The target is bacterial excinuclease ABC subunit C, possibly just one domain of it, with this sequence: MVLKTMKEKKYFTYMLRCCDNSLYSGYTTDLQKRLETHNEGKGAKYTRSRLPVTLVWYKEWKDEHTARSEEIKMKRLTKEQKEEK

The starting design was a 92-residue minibinder: SPSREERIAREVTRALRDRFRRDGGISAEQAKEIVEDTLRRNGIEDENLIRFLMHIAGVMAEKAAEYRGERARRAMDMMLDSYRVTIRILLQ

Computed backbone of the complex, before any changes:
């Protein structure tokens, strides 16, 4: 049996660099679209006051649960720990 | 040696940095033109990606304009360093 190639949904955990040099962590299924949303001022409250934001790290995961779990872990990291990435 | 994506990212950010330092600043429109021209010269054809990266460059120029002298230069250098990473990532 040959599996038909399908466009698979992607799940990302990511980090943004904010204008005040701080880092913001998030989750998305579309990195570029999410970055656009942030920079249009329609994202999280934290980033809206710290534009522009830029993508400095991401990792793709196999499923949404894992990606969201990793986002939670990243939000608990100190700034120093995030900068090590 | 750096990847194609990293080379392009460095070329874009170098062009922005050089113009900023030459003129003591850069307008949003000038920044967008540099980004578009540099990306197209390097064979990038993804119109949505080009437009997005141009938009970011414009916002960076506006943010840097909130400062003067050395503070403006430092702000721009900081933003350009992370912008380079963004370009590399999104070109992959």
């Amino acid at each position: 049996m040959v599996l038909k190639t399908m466009k698979e949904k992607k799940y990302f955990t990511y980090m943004l660099r904010c204008c005040d040099n701080s880092l913001y962590s998030g989750y998305t299924t579309d990195l570029q679209k999410r970055l656009e949303t942030h920079n249009e001022g329609k994202g999280a409250k934290y980033t809206r006051s710290r534009l522009p934001v830029t993508l400095v790290w991401y990792k793709e995961w196999k499923d949404e649960h894992t990606a969201r779990s990793e986002e939670i872990k990243m939000k608990r990291l100190t700034k120093e720990q995030k900068e090590e990435k | 040696s750096p990847s194609r994506e990293e080379r392009i990212a460095r070329e874009v950010t170098r062009a922005l940095r050089d113009r900023f330092r030459r003129d003591g600043g850069i307008s949003a429109e000038q920044a967008k033109e540099i980004v578009e021209d540099t990306l197209r010269r390097n064979g990038i054809e993804d119109e949505n990606l080009i437009r997005f990266l141009m938009h970011i460059a414009g916002v960076m120029a506006e943010k840097a304009a909130e400062y003067r002298g050395e503070r403006a230069r430092r702000a721009m250098d900081m933003m350009l360093d992370s912008y380079r990473v963004t370009i590399r990532i999104l070109l992959q």

The site spanned a helical patch of the target (L31, Q32, L35, E36, N39), a set of strand residues (R17, C18, N21 and T54 through Y58) and the loop residues C19, L51, P52 and V53. The binder met it with its third and fourth helices. On helix 3, F52 lay against target L35 and E36, I56 against N39, V59 against P52, and K63 against C19 and P52. On helix 4, M78 met target N21, M79 met P52, and S82, V85, T86 and I89 followed the strand from T54 to Y58.

All structures and binding effects here were computed, and none were measured. Each variant was made from, and compared with, the best design up to that point, which I call the template.

The S82G variant was predicted to bind more tightly than the starting design. Binder S82, on helix 4, had rested against target R17 and hydrogen bonded to T54, whereas glycine only grazed T54, L55 and V56. Binder M78 also picked up target C19. Removing the side chain may have let the helix settle a little differently against the strand, at the price of a hydrogen bond. S82G went into the template.

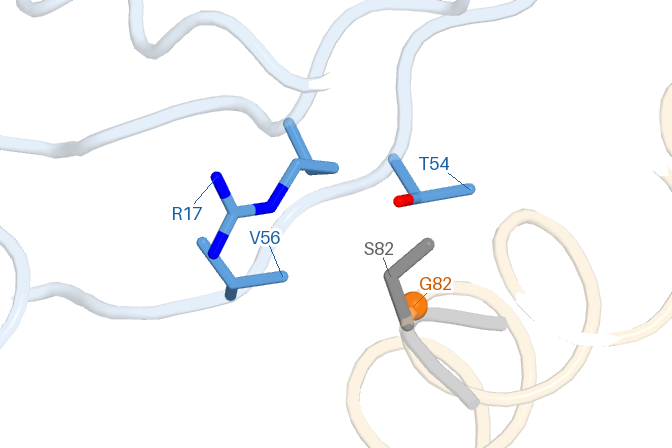
S82G beside target R17, T54 and V56, with the old side chain in gray, the new one in orange and target residues in blue. Here and below, any dashes link polar atoms that lie close in one sampled model; the text goes by what most predictions agree on, which may be fewer bonds.

Once G82Q was in the sequence, predicted affinity was far lower. Glycine had sat close to target T54, L55 and V56, and with glutamine the complex could not be modelled reliably. A long polar side chain plausibly had no good place between helix and strand. The template kept G82.

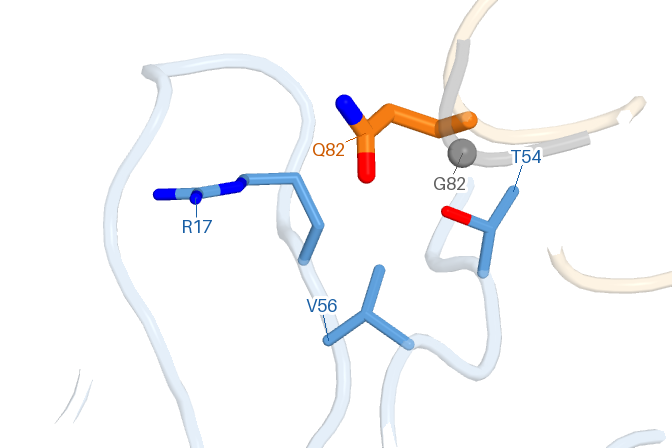
G82Q with target R17, T54 and V56.

The computed outcome of H55L was a loss of binding. On binder helix 3, histidine had brushed target N39, while leucine brushed E36 and E40. Binder M60 gained contact with target P52, but I56 came away from target N39, and T86 lost its backbone-to-backbone hydrogen bond with target L55. Leucine is a poor partner for acidic residues, and the more distant changes suggested a shifted fit. The mutation was dropped.

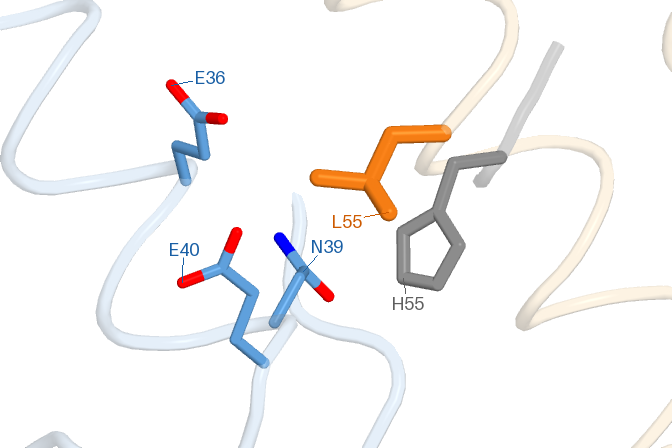
H55L near target E36, N39 and E40.

The K63W variant was expected to bind less tightly than the template. Lysine and tryptophan at this helix 3 position both lay against target C19 and P52, so the contacts did not explain the difference. The bulky ring found no new partner and the positive charge was gone, either of which might have mattered. K63 stayed.

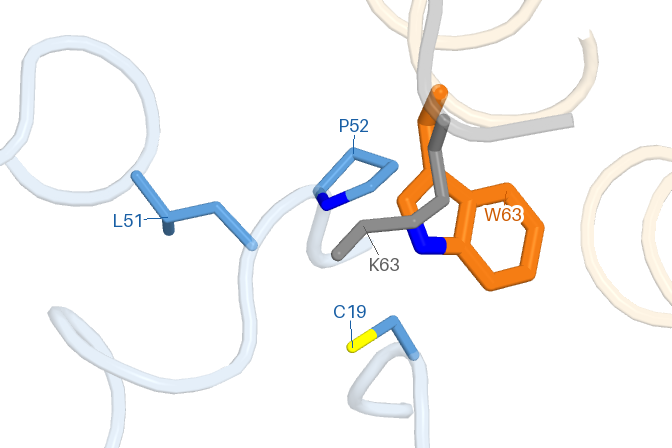
K63W beside target C19, L51 and P52.

With L49R in the sequence, modelled affinity was lower. Binder L49, early in helix 3, made only glancing contact with target Q32, and so did arginine. Arginine can donate hydrogen bonds to a glutamine, but none appeared, and no change in contacts accounted for the loss. Leucine was retained.

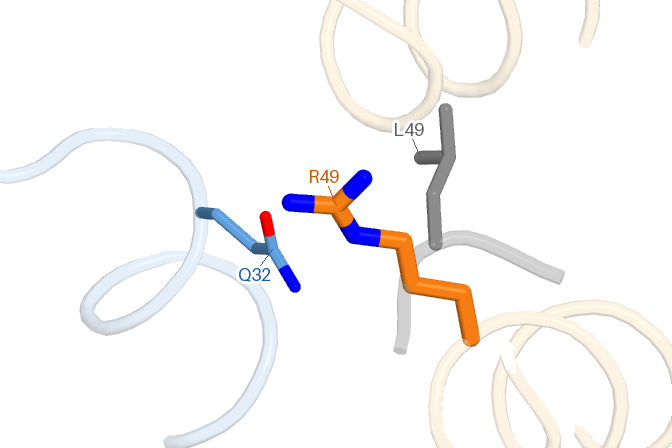
L49R next to target Q32.

The predicted result of V59Q was a gain in binding. Valine on binder helix 3 had leaned on target P52. Glutamine kept that contact and added a hydrogen bond to the backbone of target N39. Elsewhere, binder F52 gained target Q32, while I56 loosened from N39. The likely benefit was a side chain long enough to cover the proline and still bring its amide to the backbone. The template became V59Q/S82G.

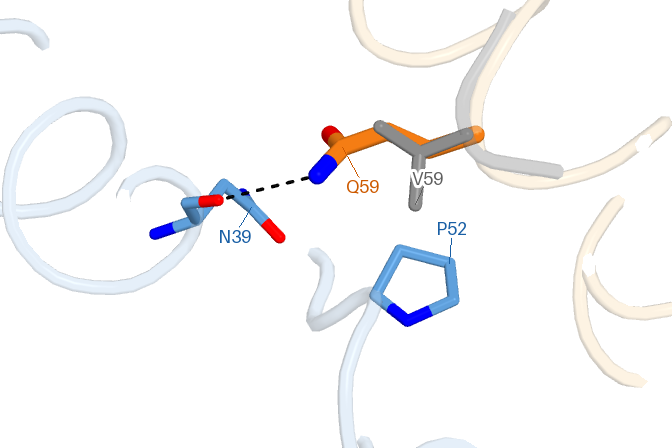
V59Q with target N39 and P52.

The V85W variant was predicted to bind far less tightly than the template. Binder V85, on helix 4, sat against target V56, and tryptophan had the same partner. The contacts left the size of the drop unexplained, although a large rigid ring could well fit badly where a compact valine had sufficed. It was not kept.

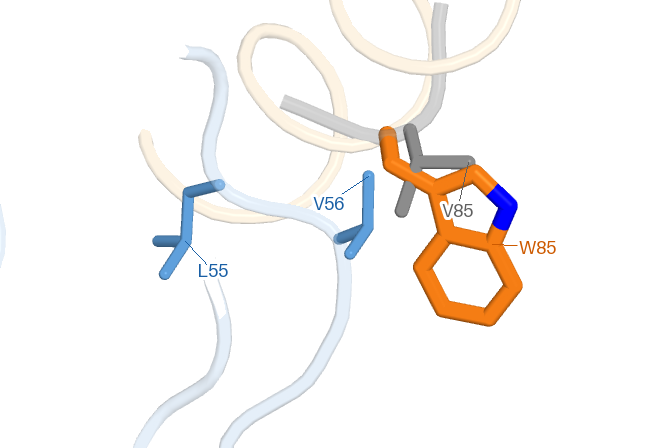
V85W beside target L55 and V56.

Once G82A was introduced, computed affinity fell sharply. Glycine's light contact with target T54, L55 and V56 gave way to a complex with no dependable placement of the binder. Alanine normally suits a helix better than glycine, so crowding at the interface is a tempting explanation. However, the larger serine had fitted here in the starting design, so size could not be the whole story. G82 remained.

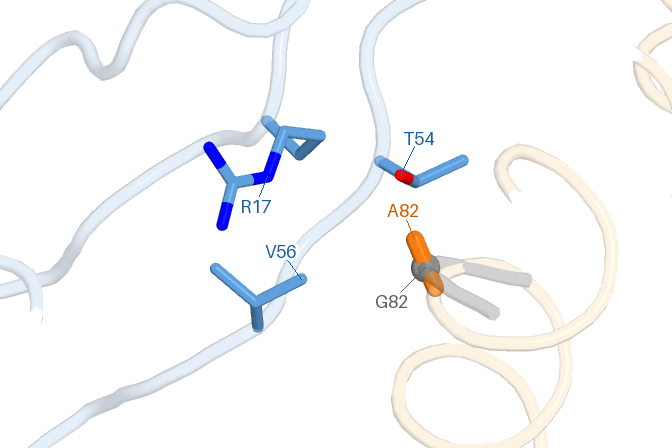
G82A with target R17, T54 and V56.

The modelled outcome of G82F was a large loss of binding. No trustworthy bound arrangement emerged, which left no new contacts to inspect. Since even glycine had skimmed the target strand at T54 to V56, a phenyl ring probably lacked room. The template was unchanged.

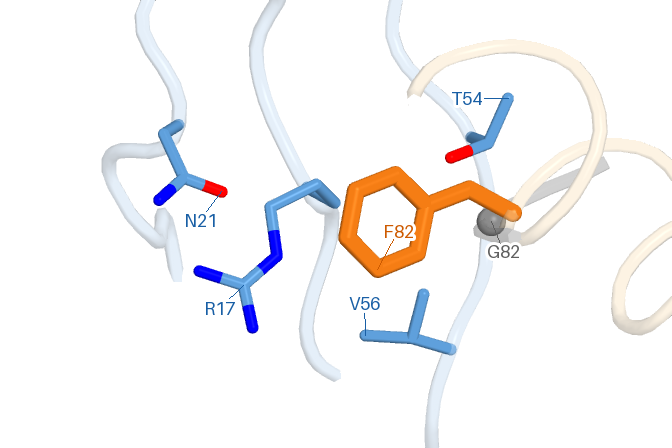
G82F among target R17, N21, T54 and V56.

The N48S variant was expected to bind more tightly than the template. Asparagine, early in binder helix 3, had only brushed target Q32, whereas serine formed a hydrogen bond to it. No other contact changed, suggesting that the shorter side chain put its polar group in a better spot. The mutation was carried forward, giving N48S/V59Q/S82G.

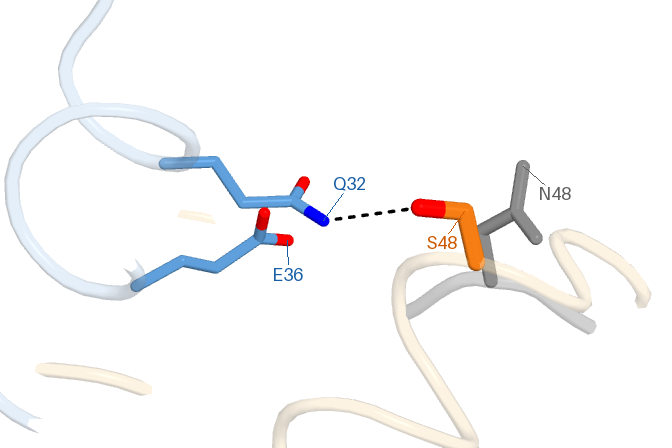
N48S near target Q32 and E36.

With K63R in place, predicted affinity was much lower. In this template binder K63 rested on target P52, and the arginine variant could not be positioned with any certainty. Arginine preserves the charge, so charge alone did not seem to be what lysine supplied. Taken with K63W, this hinted that broad, flat end groups suit the spot poorly. Lysine stayed.

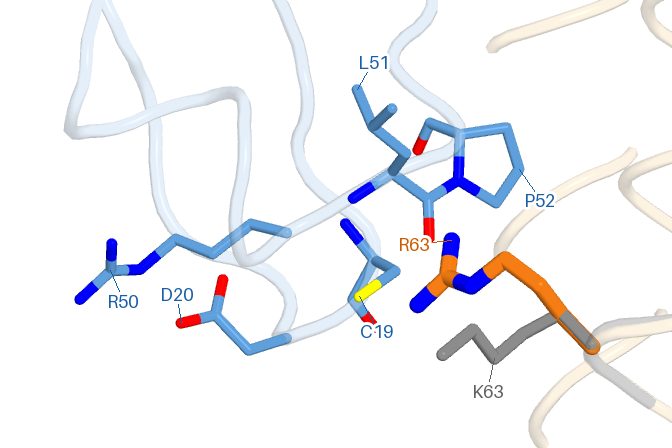
K63R laid onto the earlier design's pose, with target C19, D20, R50, L51 and P52.

The computed effect of I56K was a severe loss of binding. Binder I56, on helix 3, had been in only light contact with target L35 and N39, yet lysine left no reliable model of the complex. One reasonable reading is that a charge is costly in a sheltered position beside a leucine, however minor the original contact looks. I56 was retained.

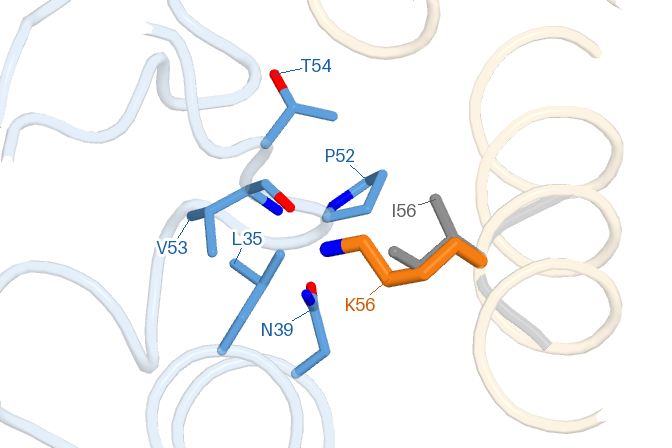
I56K laid onto the earlier design's pose, with target L35, N39, P52, V53 and T54.

The L49I variant was predicted to bind far more weakly than the template. Both isomers just grazed target Q32, but contacts disappeared elsewhere: binder F52 with target Q32, binder M78 with target R17, and the close fit of binder T86 against target L55. Isoleucine branches nearer the backbone than leucine, which might have disturbed how the helices sat. The template kept L49.

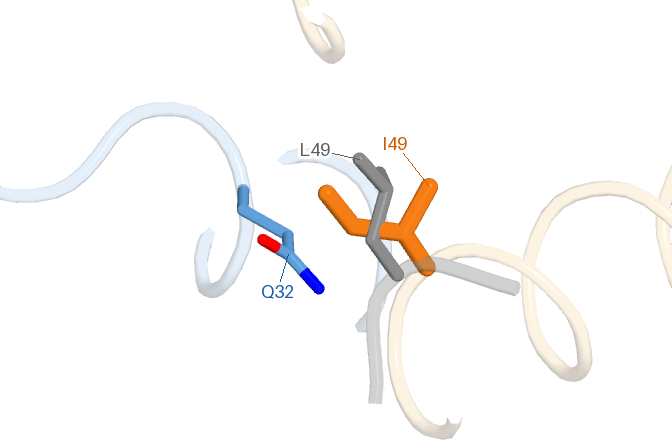
L49I next to target Q32.

Once F52L was in the sequence, expected affinity was higher. Phenylalanine on binder helix 3 had covered target Q32, L35 and E36, and leucine held on to Q32 and E36. Its neighbours closed in, with binder L49 now settling against target Q32 and binder I56 against target L35. The smaller side chain apparently let this stretch of helix sit more snugly. F52L joined the template.

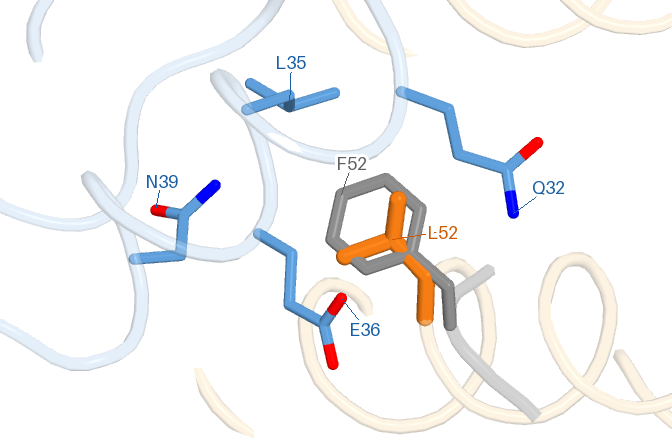
F52L with target Q32, L35, E36 and N39.

The predicted outcome of L52S was no real change in binding. Leucine had touched target Q32 and E36. Serine stayed against E36 and hydrogen bonded to it, but Q32 lost its close contact with both this position and binder L49. The polar gain may have roughly offset the lost packing. The template kept L52.

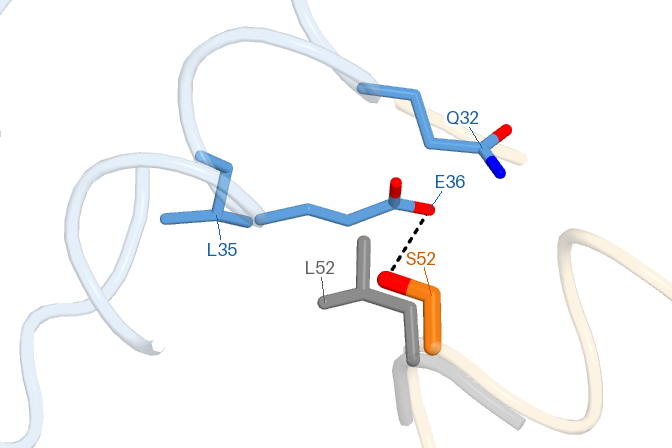
L52S beside target Q32, L35 and E36.

The Q59L variant was expected to bind about as well as the template. Leucine still lay against target N39 and P52 but could not make glutamine's hydrogen bond to the N39 backbone. Binder H55 took over that bond and moved against N39, while binder M60 reached target P52. This compensation could explain why losing the amide cost so little. Q59 stayed.

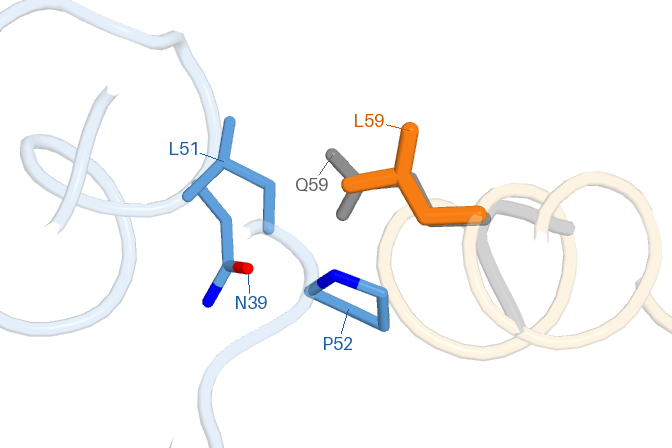
Q59L near target N39, L51 and P52.

With T86R in the sequence, computed affinity was far lower. Binder T86, on helix 4, had nestled against target L55, with a backbone-to-backbone hydrogen bond and further hydrogen bonding to that residue's main chain. With arginine, no credible bound structure was obtained. A long charged side chain probably could not reproduce threonine's short-range fit to the strand, and the mutation was discarded.

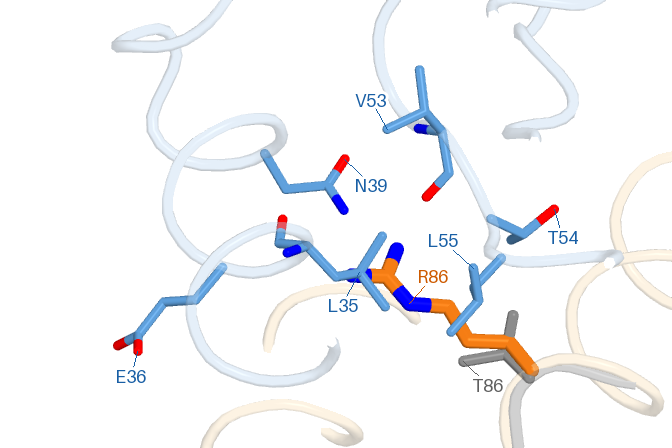
T86R laid onto the earlier design's pose, with target L35, E36, N39, V53, T54 and L55.

The modelled result of G82S was essentially unchanged binding. In place of glycine's faint contact with the strand, serine again leaned on target R17 and hydrogen bonded to T54, and binder Y83 also met T54. Glycine had been favored over serine in the starting background, so its advantage seemed to depend on the rest of the interface, which by now included N48S/F52L/V59Q. The template kept G82.

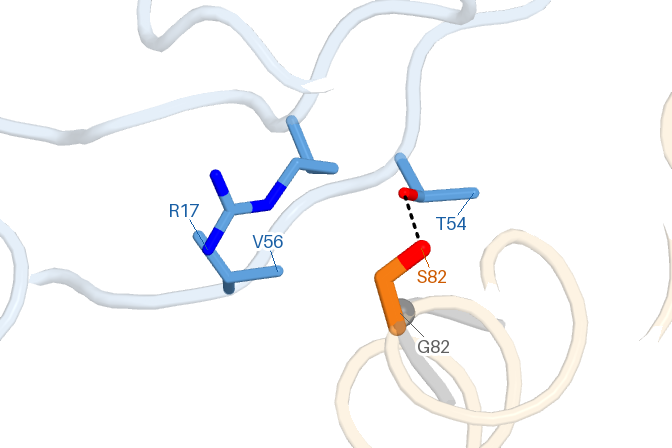
G82S with target R17, T54 and V56.

The S48A variant was predicted to bind about as tightly as the template. Alanine gave up serine's hydrogen bond to target Q32 and only skimmed that residue. This cast doubt on the bond as the reason for the earlier N48S gain, since small size would account for both serine and alanine. S48 was retained.

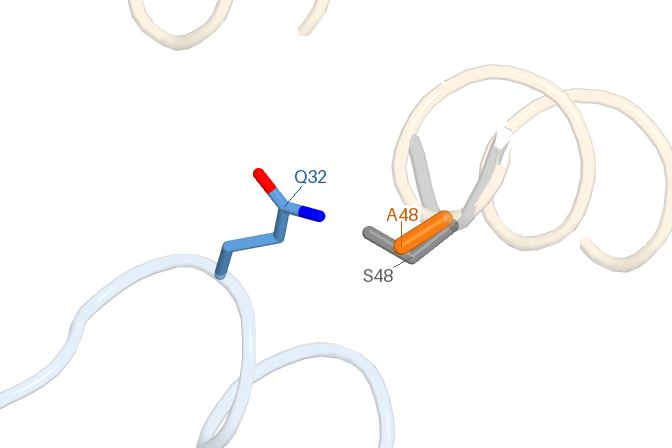
S48A next to target Q32.

The best design overall was N48S/F52L/V59Q/S82G, which had a confidently modelled interface and was predicted to bind far better than the start: SPSREERIAREVTRALRDRFRRDGGISAEQAKEIVEDTLRRNGIEDESLIRLLMHIAGQMAEKAAEYRGERARRAMDMMLDGYRVTIRILLQ

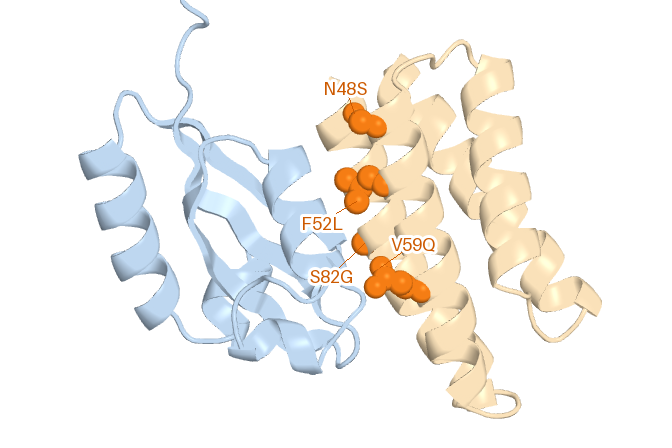
The whole final complex, with the target in pale blue, the binder in pale orange and the side chains that differ from the start as orange spheres.

For this target, the predictions favored a binder helix lying close along the T54 to Y58 strand, with compact side chains facing it. That meant threonine at binder position 86, hydrogen bonded to the backbone of target L55, valine at 85 against target V56, and glycine at 82, where serine did equally well in the final background. Around them, binder M78 contacted target R17, C19 and N21, M79 met P52, I89 covered L55, V56 and Y58, L90 touched Q32 and L55, and Q92 hydrogen bonded to Y58. Those surrounding binder positions were never varied, so their preferences remained untested.

On binder helix 3, the predictions favored modest side chains facing target Q32, L35 and E36: serine or alanine at 48, leucine at 49, leucine or serine over phenylalanine at 52, and isoleucine at 56. Toward target N39 and P52, they favored histidine at binder position 55, glutamine or leucine at 59 and lysine at 63, with either Q59 or H55 supplying a hydrogen bond to the N39 backbone.

The binder changes to avoid, by these predictions, were alanine, glutamine or phenylalanine at 82, tryptophan at 63 or 85, leucine at 55, and long positive side chains at 49, 56 or 86. Even the conservative-looking L49I and K63R carried large predicted losses, so at those positions the shape of the side chain appeared to matter as much as its chemical class.